User: The target is a GP-PDE domain-containing protein from bacteria.

Target sequence: MLPAHFNRTGRPLLWAHRGASAEAPENTLAAFSLALAQDADGVELDAQRCASGEVVVVHDESLARTTGLGTLVTDAPYSVIRTLDAGAWKSARFRGERIPLLAETLEAFPRLVNVELKCDRADDRGLTAEVVRVVHAARAQDRVLLSSFNLGCLWRARSMAPAIPRALLFEAEQRWILRSALAPLLGARAMHPERVLATPERVSRWHKRGYSVACWTVDDPEVAARLHGSGVNGIFTNVPALMRARWPAPP

Starting binder: GRRRGDGDGGMTREEELRLMADILYELARLSREEGLPSSISERAARRVERFLERPATDDELEDFYDELEDDLAEEVEELRRALAAAAR

Backbone model:
Amino acid sequence: MLPAHFNRTGRPLLWAHRGASAEAPENTLAAFSLALAQDADGVELDAQRCASGEVVVVHDESLARTTGLGTLVTDAPYSVIRTLDAGAWKSARFRGERIPLLAETLEAFPRLVNVELKCDRADDRGLTAEVVRVVHAARAQDRVLLSSFNLGCLWRARSMAPAIPRALLFEAEQRWILRSALAPLLGARAMHPERVLATPERVSRWHKRGYSVACWTVDDPEVAARLHGSGVNGIFTNVPALMRARWPAPP
Amino acid sequence: GRRRGDGDGGMTREEELRLMADILYELARLSREEGLPSSISERAARRVERFLERPATDDELEDFYDELEDDLAEEVEELRRALAAAAR
């Protein structure tokens, strides 16, 4: 289970997936600010290490979709990344939004932050160590959750910062069972499955093993209601205002 | 949506189990470098390697993962209790 101070209200946690990303450009300070205004309990964001070593907040391995630059994040120095408009792709009103540093995000957003460690290699190229350093430098360790599909990242995070809780991400493919078997060695506190995996039976099994369960990505209030009935401890949503109004259902 | 984070997409079950064994040996190596017991990870890696020696049905694979997870959880908890008792 997550530390008790992560959930003081007793209701399931509402995570804004890349911020309030249905309305604002994903993984930007604008999306995180909007999520706060919409009363999300926390934001989820995607952390990658760029060519010059800084931790930037961006989902895709290429910069093309959100900035128009056809370069990989791992090949671009921060001196280039910091010049890019990361908002206009969403709407002209967000022109001038930038790819933030993780450090900038931790400073600007005061609630819970779920940092997804993004790397598609067994070698994380120093990502986890640098994320942990940034979280400690920001004094944010008591409100940060680290999540990943990458087991090496999670092991390194356990070794470097055992007090920061970890979550194992997995999708609906059969391989999720393999990865969940390592959760005890990783000291994982949470399971973050794709929503179709969160049957009442699976949620109950994970609860018996001491895990918190949060599902992604849930943008339909009827789906959120079914997942509440299955016992999930939280959801990741692109539409936090809608979910806050509808989930869990009013008394 | 975590499509990009699925770095094992398109791998065979044998390739996945080999990756799991490699990760368990790496965890054992890291444990030794930190002066921590490595035997839990080493034994788990050898169990995965023995399982790889023959084909398995989907049901056998699921049973193997469930047993491995349960055994790892028990072994980690036993280690925590032993360390706590020694600290007294």

Model: All structures and outcomes here are computed rather than measured, with each change judged from its predicted interface.

User: What's the likely effect of the binder swaps Glu34→Ser and Leu72→Phe?

Model: Likely a loss in binding, so the parent sequence stays. Glu34, in the binder's first helix, hydrogen-bonds to target Ser159, while Leu72, in its third, rests against target Leu182, Pro184 and Leu185. Serine may be too short or phenylalanine too bulky, but the mutant has no reliable pose to settle this.

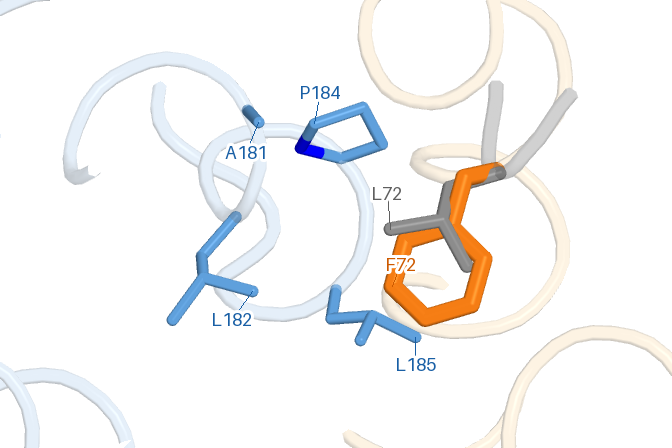
Leu72→Phe overlaid on the parent's pose near target Leu182, Pro184 and Leu185, with the old side chain gray, the new one orange and target residues blue. Here and below, any dashes link polar atoms that lie close in one sampled model; the text follows the consensus of the predictions, so the two can differ.

User: Weaker or stronger: the binder with Glu69→His?

Model: Much stronger, by prediction, and this becomes the parent sequence. Glu69, in the third helix, lies against target Ala181 and Pro184 and forms a salt bridge with Arg209. Histidine gives up the bridge but still touches those residues, and adds packing and a hydrogen bond with target Tyr211. A ring that can both pack and hydrogen-bond seems to suit this partly nonpolar site.

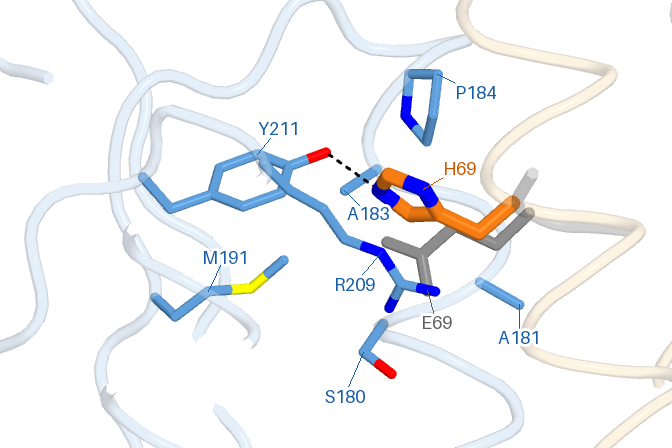
Glu69→His among target Ala181, Pro184, Arg209 and Tyr211.

User: Can Ser41→Val with Glu62→Tyr be regarded as beneficial for engaging the target?

Model: No, the pair is predicted to be inconsequential and is dropped. Both original residues only graze the target. In a shifted pose, Val41 in the second helix meets target Trp155 and Tyr62 in the third meets target Ile177, but the extra nonpolar contact brings no net gain.

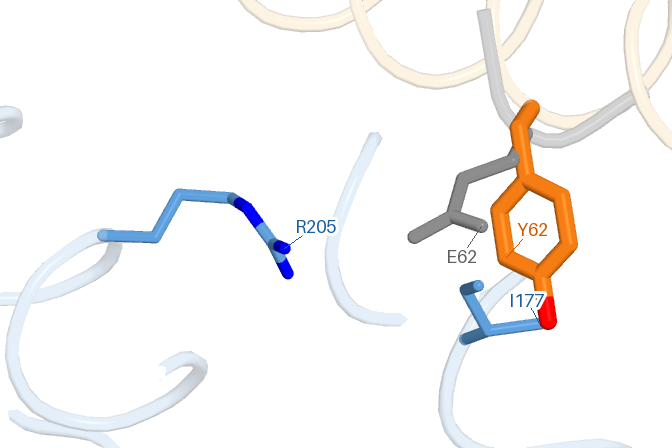
Glu62→Tyr near target Ile177 and Arg205.

User: Should the Glu16→Asn mutant bind worse than the parent sequence?

Model: No, it should bind about the same, and the parent stays. Glu16, in the first helix, forms a salt bridge with target Arg175, which the shorter, neutral asparagine hardly reaches. That bridge appears dispensable.

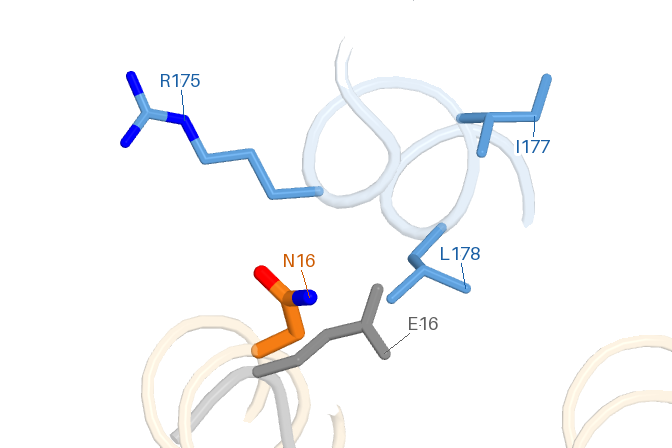
Glu16→Asn near target Arg175, Ile177 and Leu178.

User: True or false: Glu16→Thr with Tyr65→Asn weakens binding.

Model: True, the prediction is weaker, so neither is kept. Thr16 trades target Arg175 for Leu178, and position 65, in the third helix, leaves target Ile177 and Leu178 for Ala181. The binder shifts, pulling its Leu27 and Leu30 off target Trp155. Since Asn16 is tolerated, losing the aromatic ring at 65 is the likelier cause, though that is not isolated.

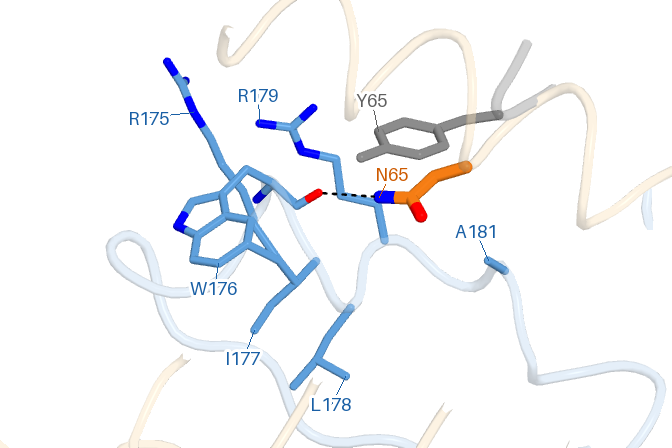
Tyr65→Asn near target Ile177, Leu178 and Ala181.

User: What's the likely effect of Asp8→Gln and Glu62→Gln?

Model: Likely no real change in binding, and the parent stays. Asp8, in the binder's N-terminal loop, only brushes target Glu173 and Gln174, and Gln8 finds no lasting partner. Position 62 skims target Arg205 either way. The pose moves, but neither charge seems to contribute much.

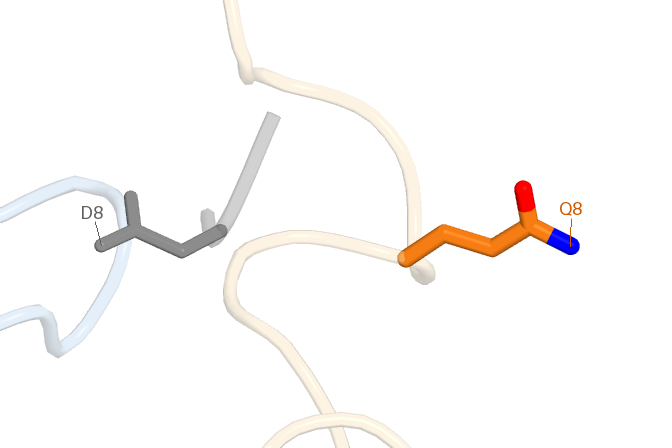
Asp8→Gln with the old binder overlaid on the new pose and no target residue close enough to draw.

User: Weaker or stronger: the binder with Gly1→Asp and Leu72→Glu?

Model: Much weaker in the prediction, with no dependable pose, so both are discarded. Gly1 has no stable target contact, whereas Leu72 covers target Pro184 and Leu185. A charge on that greasy patch is the plausible culprit, although Asp1 could contribute.

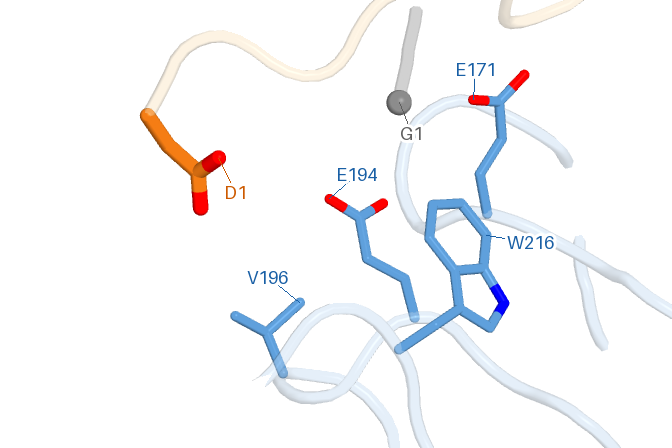
Gly1→Asp overlaid on the parent's pose near target Glu171, Glu194 and Trp216.

User: Can Arg4→His, Glu16→Leu and Asp66→Pro be regarded as beneficial?

Model: No, they are predicted to be highly detrimental and are dropped. In the parent, loop residue Arg4 touches target Glu171, Glu16 pairs with target Arg175, and Asp66 makes a salt bridge and a backbone hydrogen bond with target Arg209. The mutant cannot be placed reliably. Proline removes a charge and may distort the third helix, but the blame could be shared.

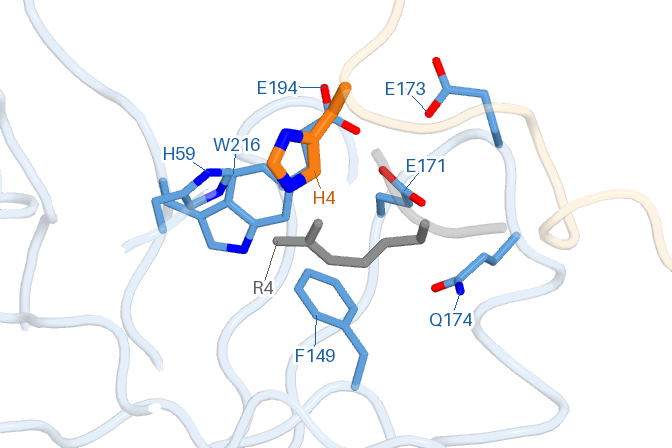
Arg4→His overlaid on the parent's pose near target Phe149, Glu171 and Glu173.

User: Should the mutant with Arg3→Phe and Tyr65→Phe bind worse than the parent?

Model: No, it should bind better, and it becomes the parent sequence. Loop position 3 makes only glancing contact, first with target Arg18 and Glu171, then with Phe149. Without its hydroxyl, the ring at 65 moves from target Ile177 to Ala181 while keeping Leu178. Binder His69 also gains a hydrogen bond to target Arg209, and Leu72 reaches target Leu182. The third helix may sit more snugly, though neither swap can claim sole credit.

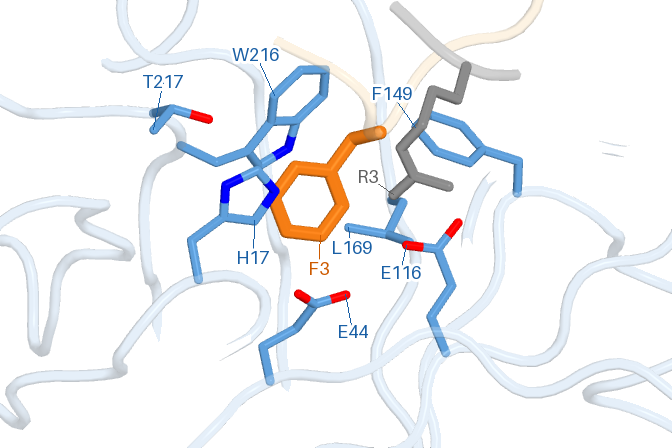
Arg3→Phe with the old binder overlaid on the new pose, near target His17, Phe149 and Trp216.

User: True or false: Met20→Asp, Leu36→Lys and Ile40→Val make a weaker binder.

Model: False, it is predicted to be stronger, and all three enter the parent sequence. Met20, in the first helix, lies against target Leu178 and Leu182, whereas Asp20 forms a salt bridge with target Arg175 and touches Ile177. Loop position 36 stays peripheral, and the smaller Val40 in the second helix eases away from target Leu185. The pose shifts, bringing binder Leu19, Ile23 and Leu24 onto target Arg175, Leu178 and Ile177, respectively. The bridge may favor this arrangement, but the swaps are not separated.

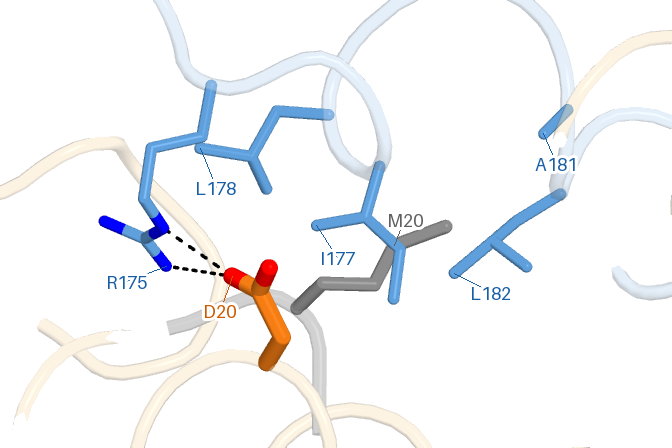
Met20→Asp near target Arg175, Ile177, Leu178 and Leu182.

User: What's the likely effect of Asp20→Val and Asp66→Glu?

Model: Likely a large loss in binding, so the parent stays. Val20 cannot pair with target Arg175 and meets Leu182 instead, while binder Leu19 and Ile23 lose their partners as the pose moves. The longer Glu66 keeps salt bridges to target Arg205 and Arg209 but loses the packing and backbone hydrogen bond with Arg209. Either swap could matter.

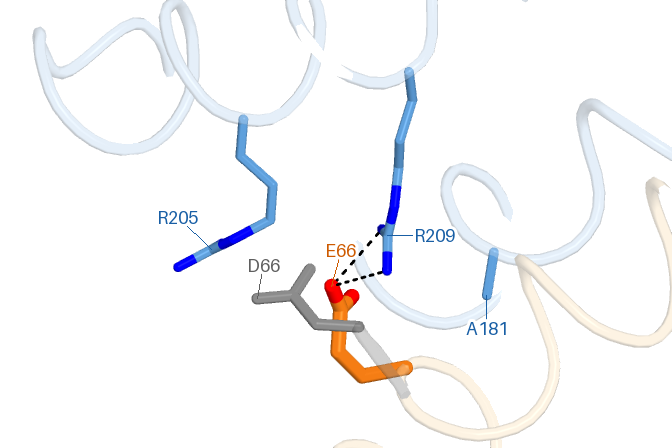
Asp66→Glu near target Ala181, Arg205 and Arg209.

User: Weaker or stronger: the binder with Leu24→Val?

Model: Predicted to be much weaker, and it is not kept. Leu24, in the first helix, spans target Ile177 and Leu182, while valine contacts Leu178 and Leu182. The binder shifts, separating its Leu19 from target Arg175 and its Asp20 from target Ile177. Leucine's reach, and perhaps its greater preference for helices, seems to hold this arrangement together.

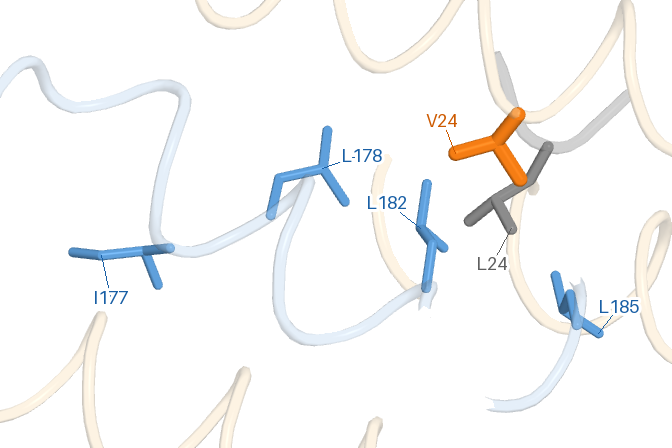
Leu24→Val among target Ile177, Leu178, Leu182 and Leu185.

User: Can Phe3→Leu with Arg4→Lys be regarded as beneficial?

Model: No, the predicted effect is negligible, so the parent stays. In the current pose, Phe3 lies against target Ala122 and Asn150 through Gly152, and Arg4 against target Asp120 and Phe149. Neither replacement holds a lasting contact, which suggests that this loop contributes little.

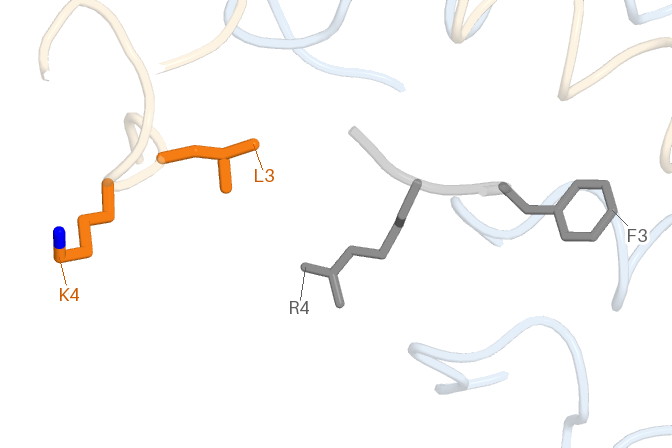
Phe3→Leu and Arg4→Lys with the old binder overlaid on the new pose and no target residue close enough to draw.

User: Should the mutant with Asp20→Val, Ile23→His and Glu53→Arg bind worse than the parent?

Model: Yes, it is expected to bind worse and is set aside. Val20 again gives up the bridge to target Arg175, and the more polar His23 leaves target Leu178 for Leu151. Position 53, in the second helix, stays clear of the target. The pose shifts and binder Leu24 loses target Ile177, suggesting that the first helix has slipped.

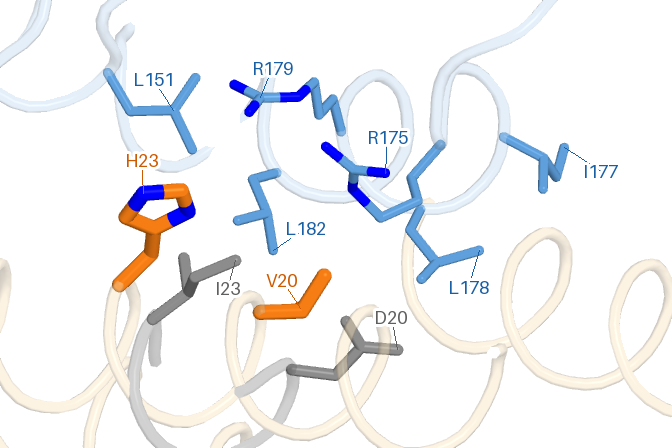
Ile23→His and Asp20→Val near target Leu151, Arg175, Leu178 and Leu182.

User: True or false: Gly10→Asp weakens binding.

Model: False; predicted binding barely shifts, and the parent stays. Neither residue at this loop position keeps contact with the target, so the added charge probably faces solvent.

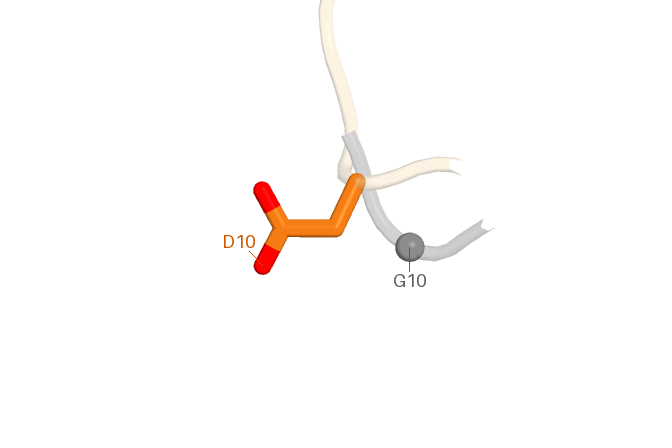
Gly10→Asp, with no target residue close enough to draw.

User: What's the likely effect of Glu16→Gln, Glu26→Phe and Asp66→Glu?

Model: Likely a loss in binding, so none is kept. Gln16 and Phe26, in the first helix, reach target Arg175 and Ala122, where the glutamates have no steady partners. Glu66 retains the bridges to target Arg205 and Arg209. However, the pose shifts, taking binder Asp20 and Leu24 off target Ile177 and binder Leu61 off target Trp176, which may outweigh the additions.

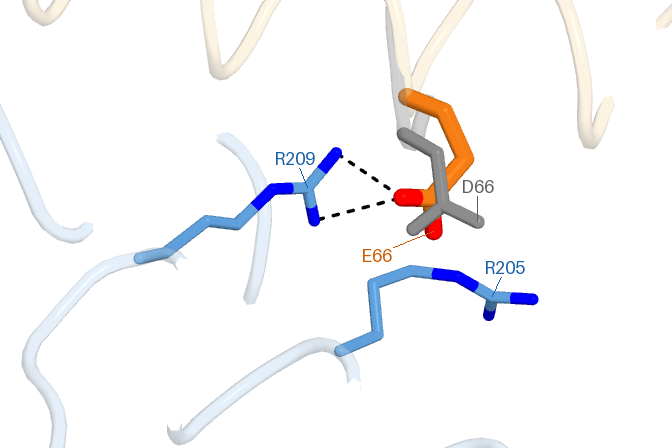
Asp66→Glu beside target Arg205 and Arg209.

User: Which design comes out best overall?

Model: The one carrying Arg3→Phe, Met20→Asp, Leu36→Lys, Ile40→Val, Tyr65→Phe and Glu69→His, predicted to bind far better than the starting binder.

Final sequence: GRFRGDGDGGMTREEELRLDADILYELARLSREEGKPSSVSERAARRVERFLERPATDDELEDFFDELHDDLAEEVEELRRALAAAAR

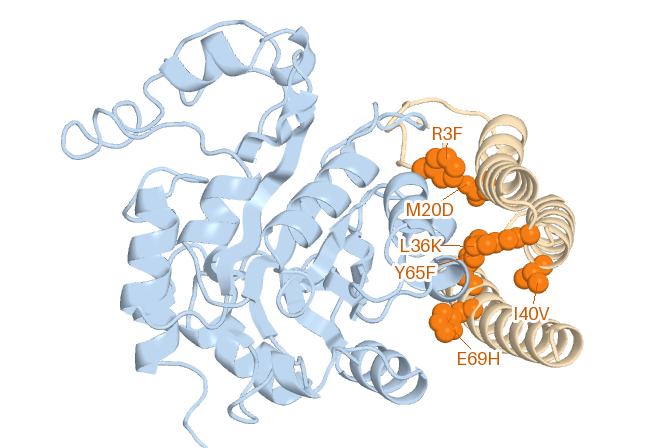
The whole final complex, with the target pale blue, the binder pale orange and side chains that differ from the start as orange spheres.

User: What does this target want from a binder?

Model: The predictions favor nonpolar side chains on the binder's first and third helices, covering the target's surface from Trp176 to Leu185. These include Ile23, Leu24, Phe65 and Leu72, with Leu27 and Leu30 on target Trp155. At the edge, they favor His69 against target Tyr211, Asp20 facing target Arg175, and Asp66 facing target Arg205 and Arg209. Only His69 and Leu24 are supported by single swaps, so the rest is less certain.

The predictions disfavor shortening binder Leu24 to valine and, more tentatively, a charge or larger ring at 72, a small polar residue at 65, valine at 20, and proline or glutamate at 66. The N-terminal loop seems to offer little, and added contacts are best avoided when they displace the helices from the target's nonpolar patch.